Side-chain swaps in a nanobody against an iron-sulfur cluster biosynthesis protein

The target was an iron-sulfur cluster biosynthesis protein, or a domain of one: MLTLTDNATAIVSTLVSRQTEAPDAGLRIHSTATPDADGGARLAVLVTADPEPQDQVVEVSGTRLFLDEEAATALDDKVLDAGVDEEGAVSFAVMPQAQVA

The starting nanobody, numbered sequentially along its chain, was: QVQLVESGGGLVQAGGSLRLSCAASESLKRFFYMGWFRQAPGPEREFVATILIGFDNTYYRNSVKGRFTISRDNAKNTVYLQMNNMKPEDTAVYYCAAERKRPGYEIETKYYWGQGTQVTVSS

Predicted structure:
């Protein structure tokens, strides 16, 4: 199961609340049509009002995430983190943990 | 391709200190996380310490808190692990790991790993 750091929870909650007041809104994490140059899955995020029918829904401290099938597989037993860089841009990453999945 | 080169491993007596270095082939600003994992004889690498490059946030495995300190030198594209008061259970191959930044709408799922450096703590 995907978990979030305190940083990630706060940033996702803020992003969702700033973009919509929809009561079921969350951050959707999904595979893109273009594979990574290294052959791995390329995952992207967006705020959406509701999940797609096949999405896995994860709720952490009132924050909702919607994962498509490929994202759910790739992020299983991982920790999502987020931060704001020196230029003010939000970035997401998965914590490197050899014991996960 | 990102390359990470560890150095500073070796043999140390219990209670001693070592400093590990991880030199990256790219500017540290290109990375979201850099950190250290270790693998003792057994099946899995375990998390040791990580630093969030854009901030001063650091994270440590509980068993090394207060003994190990992670730091960075952006000018040298290098991350350090200062290991003090070392114990025999710290014996492992230590790996540097890094996760590159992606634009804010993408999630990086790929990690880059170094070749590892052996650390042995004798009593």
């Amino acid at each position: 199961m995907l978990t979030l750091t305190d940083n990630a929870t706060a940033i996702v909650s803020t992003l969702v609340s700033r973009q919509t007041e929809a009561p079921d809104a969350g951050l959707r994490i999904h595979s893109t049509a273009t594979p990574d140059a290294d052959g791995g899955a390329r995952l992207a995020v967006l705020v959406t009002a509701d999940p797609e029918p096949q999405d896995q829904v994860v709720e952490v401290s009132g924050t909702r995430l919607f994962l498509d099938e490929e994202a759910a597989t790739a992020l299983d037993d991982k920790v999502l983190d987020a931060g704001v860089d020196e230029e003010g841009a939000v970035s997401f990453a998965v914590m490197p943990q050899a014991q996960v999945a | 391709q990102v390359q990470l080169v560890e150095s500073g491993g070796g043999l140390v007596q219990a209670g001693g200190s070592l400093r590990l270095s991880c030199a990256a082939s790219e500017s540290l600003k290109r990375f979201f996380y850099m950190g250290w994992f270790r693998q003792a004889p057994g099946p899995e690498r375990e998390f040791v310490a990580t630093i969030l490059i854009g901030f001063d946030n650091t994270y440590y495995r509980n068993s090394v808190k207060g003994r190990f300190t992670i730091s960075r030198d952006n000018a040298k594209n290098t991350v350090y692990l200062q290991m003090n008061n070392m114990k025999p259970e710290d014996t492992a191959v230590y790996y540097c790991a890094a996760e590159r930044k992606r634009p804010g709408y993408e999630i990086e799922t790929k990690y880059y790993w170094g070749q590892g450096t052996q650390v042995t703590v004798s009593s």

All structures and binding outcomes described here were computed predictions, and none was measured experimentally.

The first design combined Y33W in the binder's CDR1 loop with Y105L in CDR3. What either tyrosine touched was unknown, because the starting nanobody could not be placed reliably on the target. The swaps were predicted to diminish binding. Placement remained uncertain, leaving no contacts to explain the result, and the starting sequence stayed as the template, the best design so far and the basis for the next.

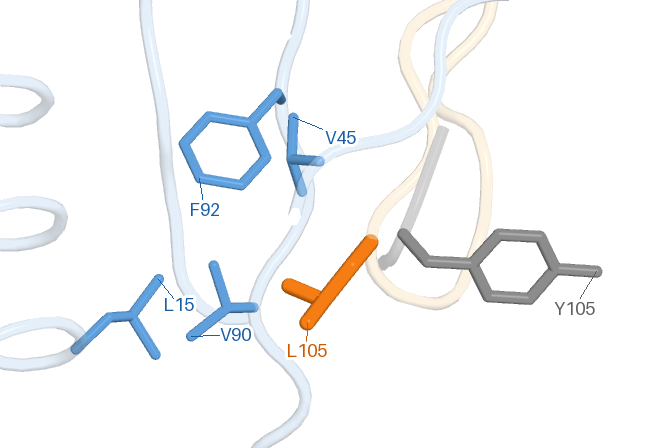
Y105L near target L15, V45, V90 and F92, with the old side chain gray, the new one orange and target residues blue. In every panel, a dashed line is a polar contact in that particular model; the text counts only contacts that most of the models share.

Y33E and L52Y, the latter in CDR2, also replaced residues with unknown partners. This pair was predicted to destabilize the complex. Again no dependable arrangement emerged to suggest why, and the template was unchanged.

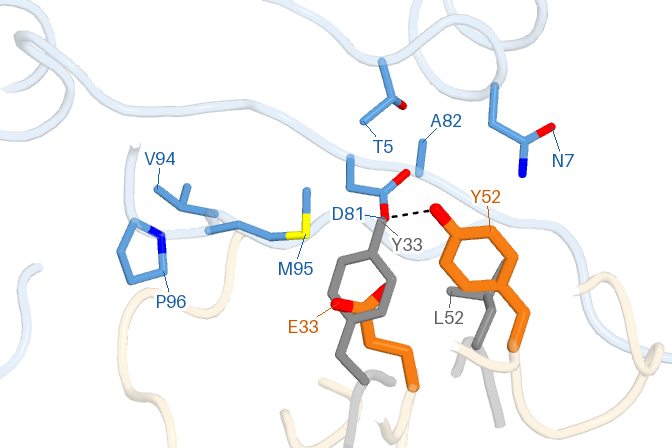
Y33E and L52Y with target N7, D81, A82, M95 and P96.

Next came N57R in CDR2 and E108T in CDR3, still without known contacts for the old residues. Together they were predicted to boost binding, and both were carried forward. The nanobody now took up a defined position, with R57 hydrogen bonding to the backbone of target A82 and T108 to target D36. Removing a glutamate near that aspartate may have relieved repulsion, although neither swap was tested alone.

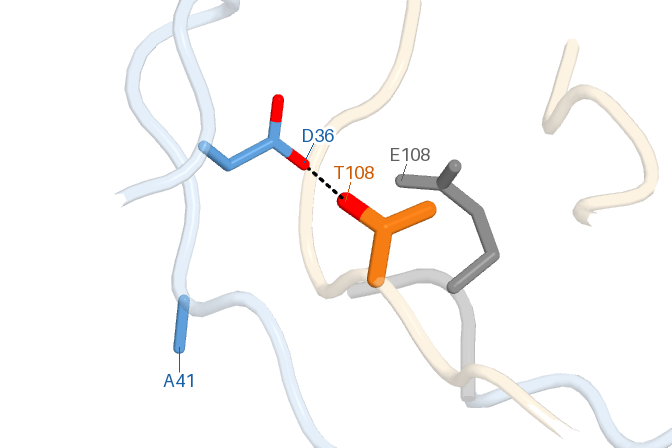
E108T beside target D36 and A41.

I99E's reverse, E99I, was then made in CDR3 along with R102E and I107F. Binder E99 had touched target A93 and hydrogen bonded to the V94 backbone, while binder R102 lay near the similarly charged target R42. Binder I107 had rested against target I29, V45, F92 and V94, pairing its backbone with L43. The design was predicted to stabilize the complex and became the template. F107 kept those contacts and extended its packing to target L43, L75 and L80, E102 formed a salt bridge with target R42, and I99 only grazed the surface. Binder T108 switched from target D36 to the A41 backbone. A better-filled hydrophobic pocket and a repulsion turned into attraction could both have contributed.

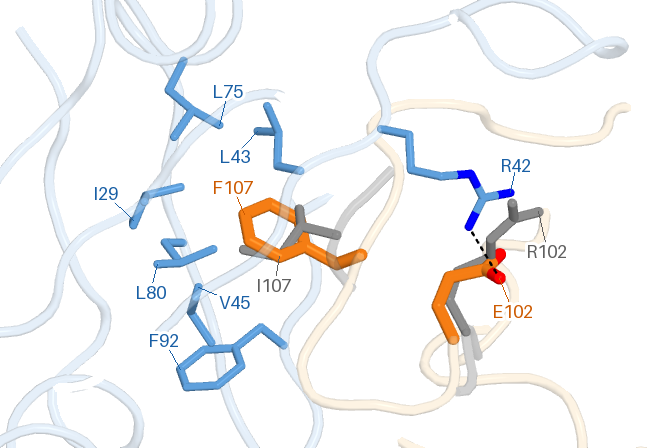
I107F and R102E among target I29, R42, L43, V45, L75, L80 and F92.

R57Q and F107Y altered an arginine that now leaned on target N7 and the phenylalanine in that pocket. Binding was predicted to diminish sharply, and the swaps were discarded. The nanobody could no longer be positioned with confidence. Burying a hydroxyl among nonpolar side chains was a plausible cost, though R57Q may have shared the blame.

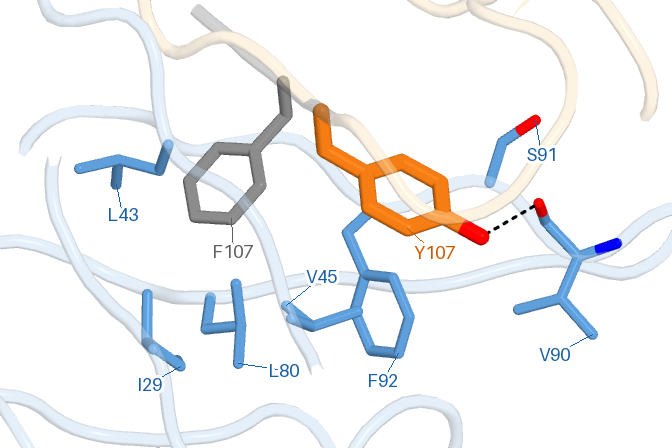
F107Y with target I29, L43, V45, L80 and F92.

The following design carried Y33I and Y111W. Binder Y33 had hydrogen bonded to target D81 and lain against A93, M95 and P96, while binder Y111 had bonded to the target V94 backbone and covered V94 to P96. The swaps were predicted to destabilize the complex and were not kept. I33 retained only target A93, and W111 found no lasting partner. Binder Y59 picked up a hydrogen bond to target D81, but this apparently did not replace the combined packing and polar bonding of the tyrosines.

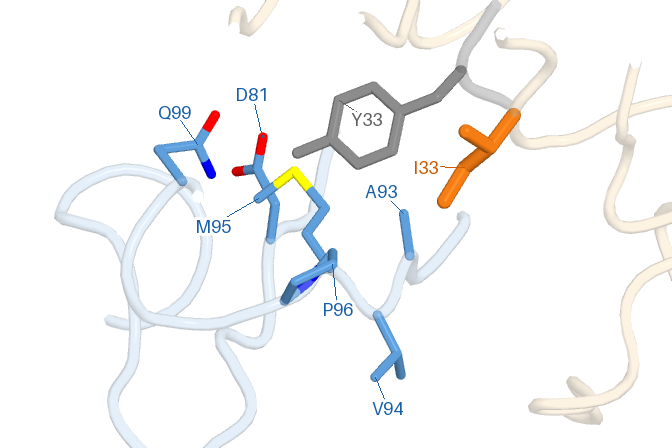
Y33I near target D81, A93, M95 and P96.

Y33A, I99R and Y111F changed the same tyrosines, along with the isoleucine that brushed target A93 and V94. This combination was predicted to destabilize the complex severely, so the template stood. No trustworthy structure resulted, but neither alanine nor phenylalanine could supply a tyrosine's side-chain hydrogen bond, which may have been part of the cause.

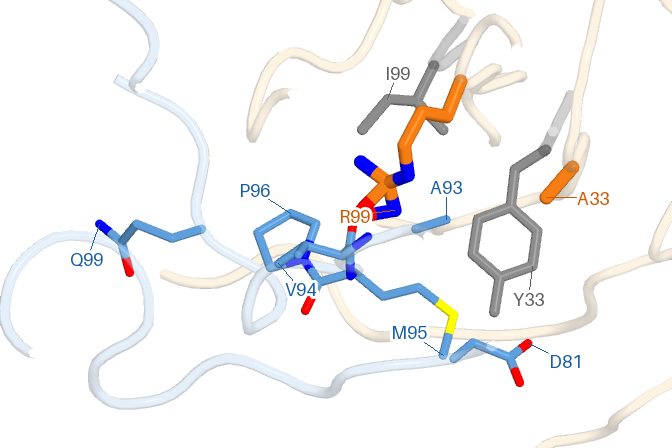
Y33A and I99R with target D81 and A93 to P96.

F32Y, R57K and I99L were all conservative swaps. In CDR1, F32 had lain across target D81, A82, S91 and A93; binder R57 had touched target N7, and binder I99 had made only glancing contact. Predicted binding was essentially unchanged, and the template was retained. Y32 preserved most of the ring's packing and hydrogen bonded to target D81 and the G83 backbone. L99 settled against target A93, while K57 had no steady partner. These positions seemed to tolerate similar side chains, although the added hydrogen bonds brought no net benefit.

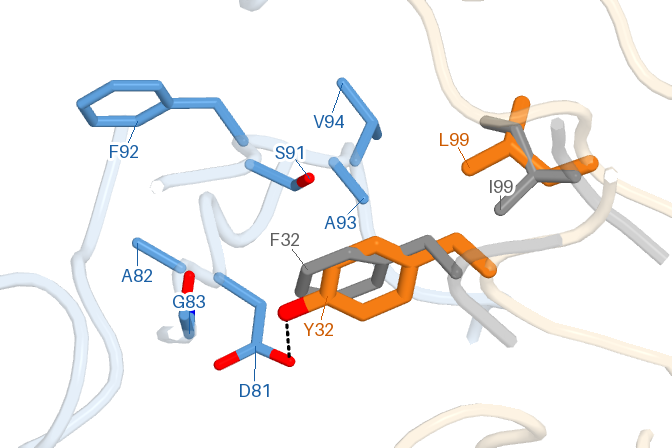
F32Y and I99L beside target D81, G83, S91 and A93.

L52K was paired with Y105F. Binder L52 had scarcely reached target D81, whereas binder Y105 had paired its backbone with target V45 and contacted both V45 and V90. The pair was predicted to boost binding and entered the template. K52 formed a salt bridge with target D81 and a hydrogen bond to the A82 backbone, while F105 held on to target V45 but gave up V90. Placing a positive charge beside the aspartate was the more evident explanation, though the contributions were not separated.

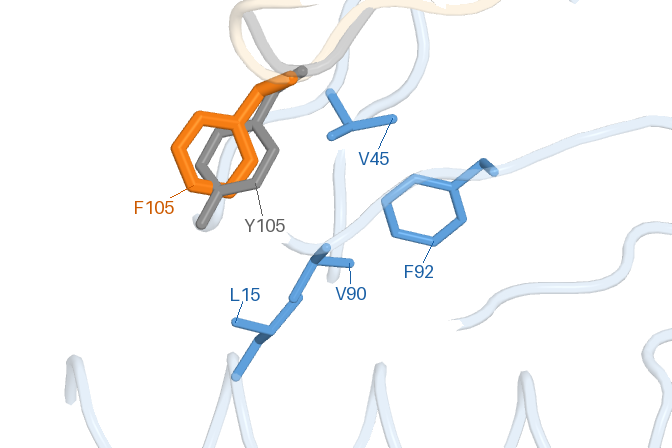
Y105F near target L15, V45, V90 and F92.

F105G, E106P and T109A fell where CDR3 ran alongside a target strand. Binder F105 had engaged target V45, and binder E106 had formed a salt bridge with target R42 and touched A44. Binder T109 had hydrogen bonded to the target A41 backbone and contacted V94. The swaps were predicted to diminish binding greatly and were dropped. With no reliable placement, the cause was uncertain, but glycine and proline both tend to disfavor strand pairing, and all the swaps removed interacting side chains.

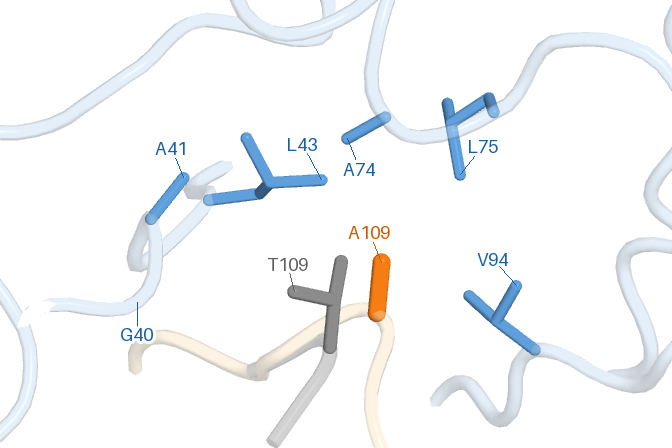
T109A with target G40, A41, L43 and V94.

Another design joined Y33A, F105Y and T109N, at positions that had contacted the target's D81 and A93 patch, V45, and A41 and V94, respectively. It was predicted to destabilize the complex and was set aside. A33 lost touch with the target, and binder F47 and T50 came away from target P96. N109 still bonded to target A41 but lost the backbone pairing and the V94 contact. These losses probably outweighed the added packing of Y105 against target V90 and F92.

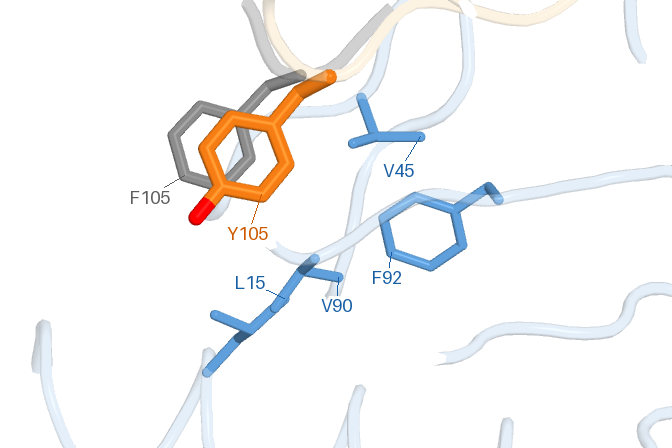
F105Y beside target L15, V45, V90 and F92.

F55K, F107L and Y111L each removed an aromatic ring. F55 in CDR2 had rested on target G83, F107 had filled the pocket, and Y111 had engaged target V94 and P96. The design was predicted to destabilize the complex markedly and went no further. L107 fell short of target I29, L75 and L80, L111 kept target P96 without the V94 hydrogen bond, and K55 made no persistent contact. An underfilled pocket was one likely cause among several.

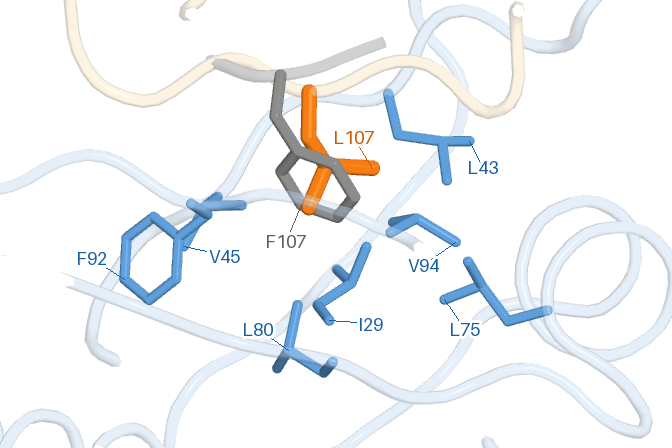
F107L among target I29, L43, V45, L75, L80 and F92.

T50N in CDR2 accompanied F105I and T108V. The old residues had, in turn, touched target P96, lain along V45 and hydrogen bonded to the A41 backbone. These swaps were predicted to diminish binding substantially, leaving the template as it was. N50 lost target P96, as did the binder's framework residue F47, and V108 traded its hydrogen bond for contact with target R42. I105 still paired with target V45. Small losses spread across the interface may have added up.

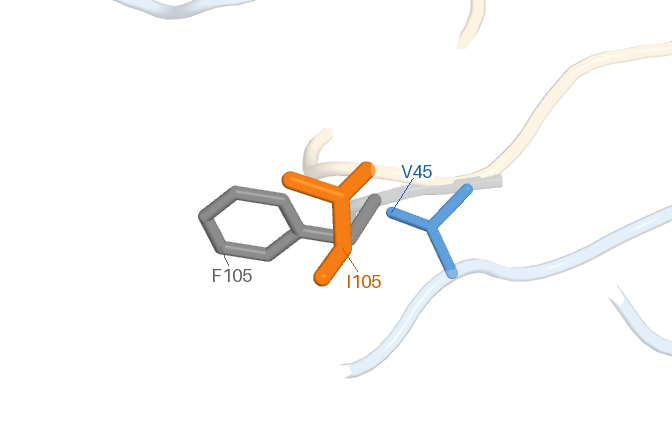
F105I next to target V45.

F32H and F105Y replaced the ring spanning target D81, A82 and S91 to A93 and the ring on target V45. The pair was predicted to destabilize the complex strongly and was rejected. H32 hydrogen bonded to the target F92 backbone but left D81 and A82, while Y105 made the same contacts as its predecessor. Binder T109 and Y111 also lost interactions with target V94. The smaller, more polar histidine may have seated the nanobody less well.

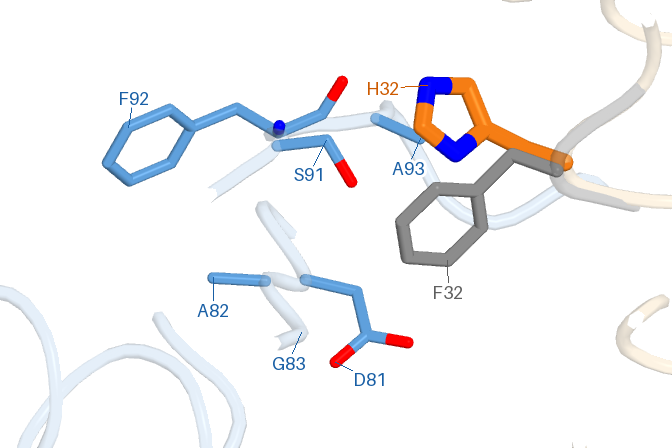
F32H with target D81, A82, S91, F92 and A93.

F32L, Y33K and T109E exchanged the adjacent CDR1 rings over target D81 and A93, and the threonine bonded to target A41. In combination they were predicted to diminish binding steeply, and none was retained. The modelled arrangement was too uncertain to interpret, although losing both broad aromatic surfaces was a reasonable suspect.

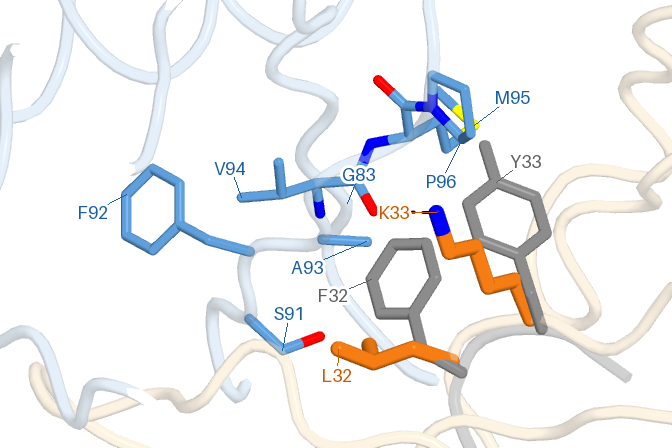
F32L and Y33K near target G83 and S91 to P96.

F32H then appeared with F55D, altering the phenylalanines on the target's D81 and A93 patch and on neighboring G83. This design was predicted to destabilize the complex considerably and was not adopted. D55 had no consistent partner, H32 behaved as before, and binder T109 and Y111 again lost their hold on target V94. The recurring pattern implicated histidine, without isolating it.

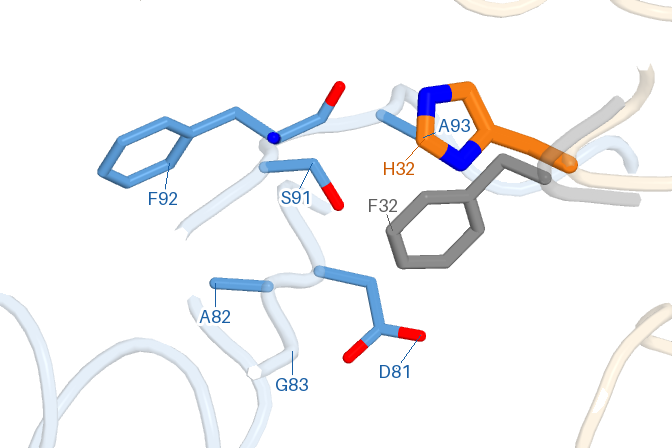
F32H beside target D81 to G83 and S91 to A93.

F107V and T108L changed the pocket residue and its neighbor, which had bonded to the target A41 backbone. Binding was predicted to diminish by a wide margin, and the template remained. Within the pocket, V107 reached only target I29 and L43. L108 paired its backbone with target F92 and V94, and binder E102 lost its salt bridge to target R42. Valine was probably too small an anchor, and CDR3 appeared to have shifted.

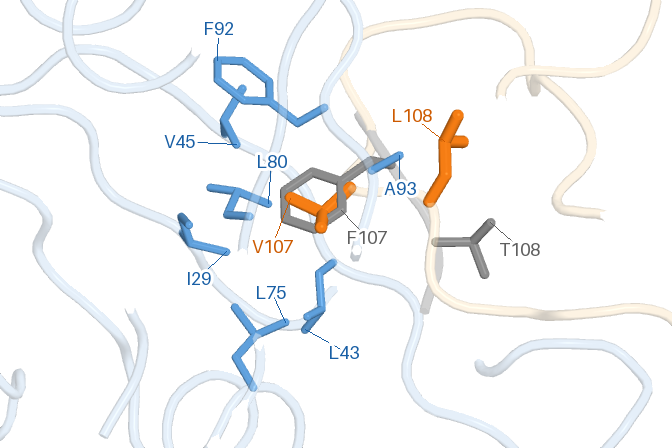
F107V and T108L with target I29, L43, V45, F92 and A93.

Y33N and E106Q put amides in place of the tyrosine bonded to target D81 and a glutamate paired with target R42. They were predicted to destabilize the complex greatly and were left behind. N33 merely skimmed target M95, binder F47 and T50 lost target P96, and Q106 kept target A44 without the salt bridge. Polarity alone seemed a poor substitute for the ring's reach or the glutamate's charge.

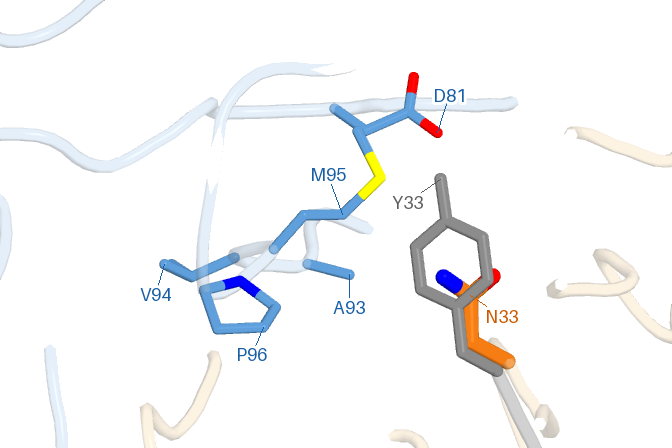
Y33N near target D81, A93, M95 and P96.

F32Q was combined with K101R and K110A in CDR3. Binder F32 had covered the patch around target A93, K101 had lightly touched target S91, and K110 had formed a salt bridge with target D38. The design was predicted to diminish binding heavily and was discarded. Q32 hydrogen bonded to target S91 but kept packing only with A93, R101 stayed marginal, and A110 could not pair with target D38. Reduced packing and the missing charge pair probably both mattered.

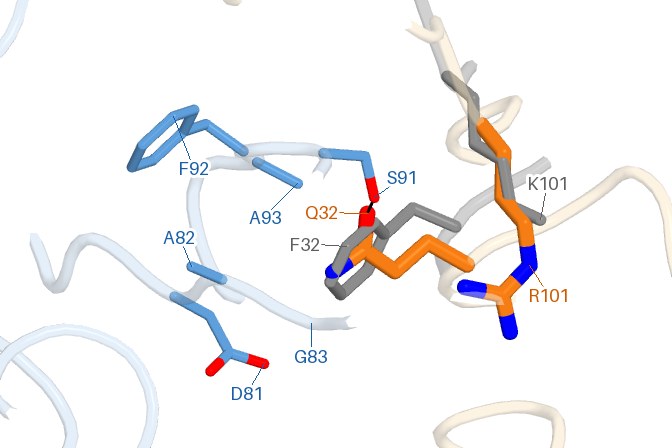
F32Q and K101R with target D81, A82, S91, F92 and A93.

The best design overall therefore carried L52K, N57R, E99I, R102E, Y105F, I107F and E108T. It was predicted to bind far better than the starting nanobody, through a confidently modelled interface. Its sequence was: QVQLVESGGGLVQAGGSLRLSCAASESLKRFFYMGWFRQAPGPEREFVATIKIGFDRTYYRNSVKGRFTISRDNAKNTVYLQMNNMKPEDTAVYYCAAIRKEPGFEFTTKYYWGQGTQVTVSS

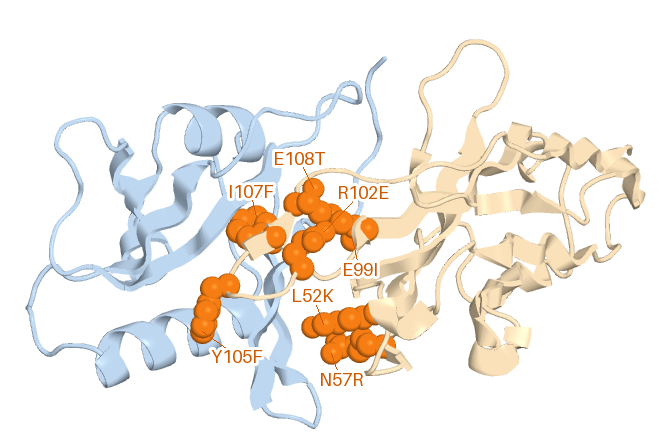
The whole final complex, with the target pale blue, the binder pale orange and side chains that differ from the start as orange spheres.

Because swaps always came in groups, the preferences of single positions remained inferences. The predictions favored a CDR3 that paired its backbone with target V45, L43 and A41 through binder positions 105, 107 and 109. Phenylalanine at 107 filled the pocket lined by target I29, L43, V45, L75, L80 and F92, and designs that replaced it with leucine, valine or tyrosine fared much worse. Around it, the favored binder had phenylalanine at 105, threonines at 108 and 109 to bond with the target A41 backbone, and tyrosine at 111 to reach target V94 and P96.

In CDR1, the predictions favored phenylalanine or tyrosine at 32 and tyrosine at 33, covering target D81 and A93, while binder F37, F47 and T50 gathered around target P96. They also favored complementary charges, with binder glutamates at 102 and 106 facing target R42 and lysines at 52 and 110 facing target D81 and D38. Binder positions 57 and 99 appeared to accept conservative swaps. The predictions argued against placing like charges together, shrinking the aromatic anchors, putting glycine or proline into the paired strand, and giving up broad packing for an isolated hydrogen bond.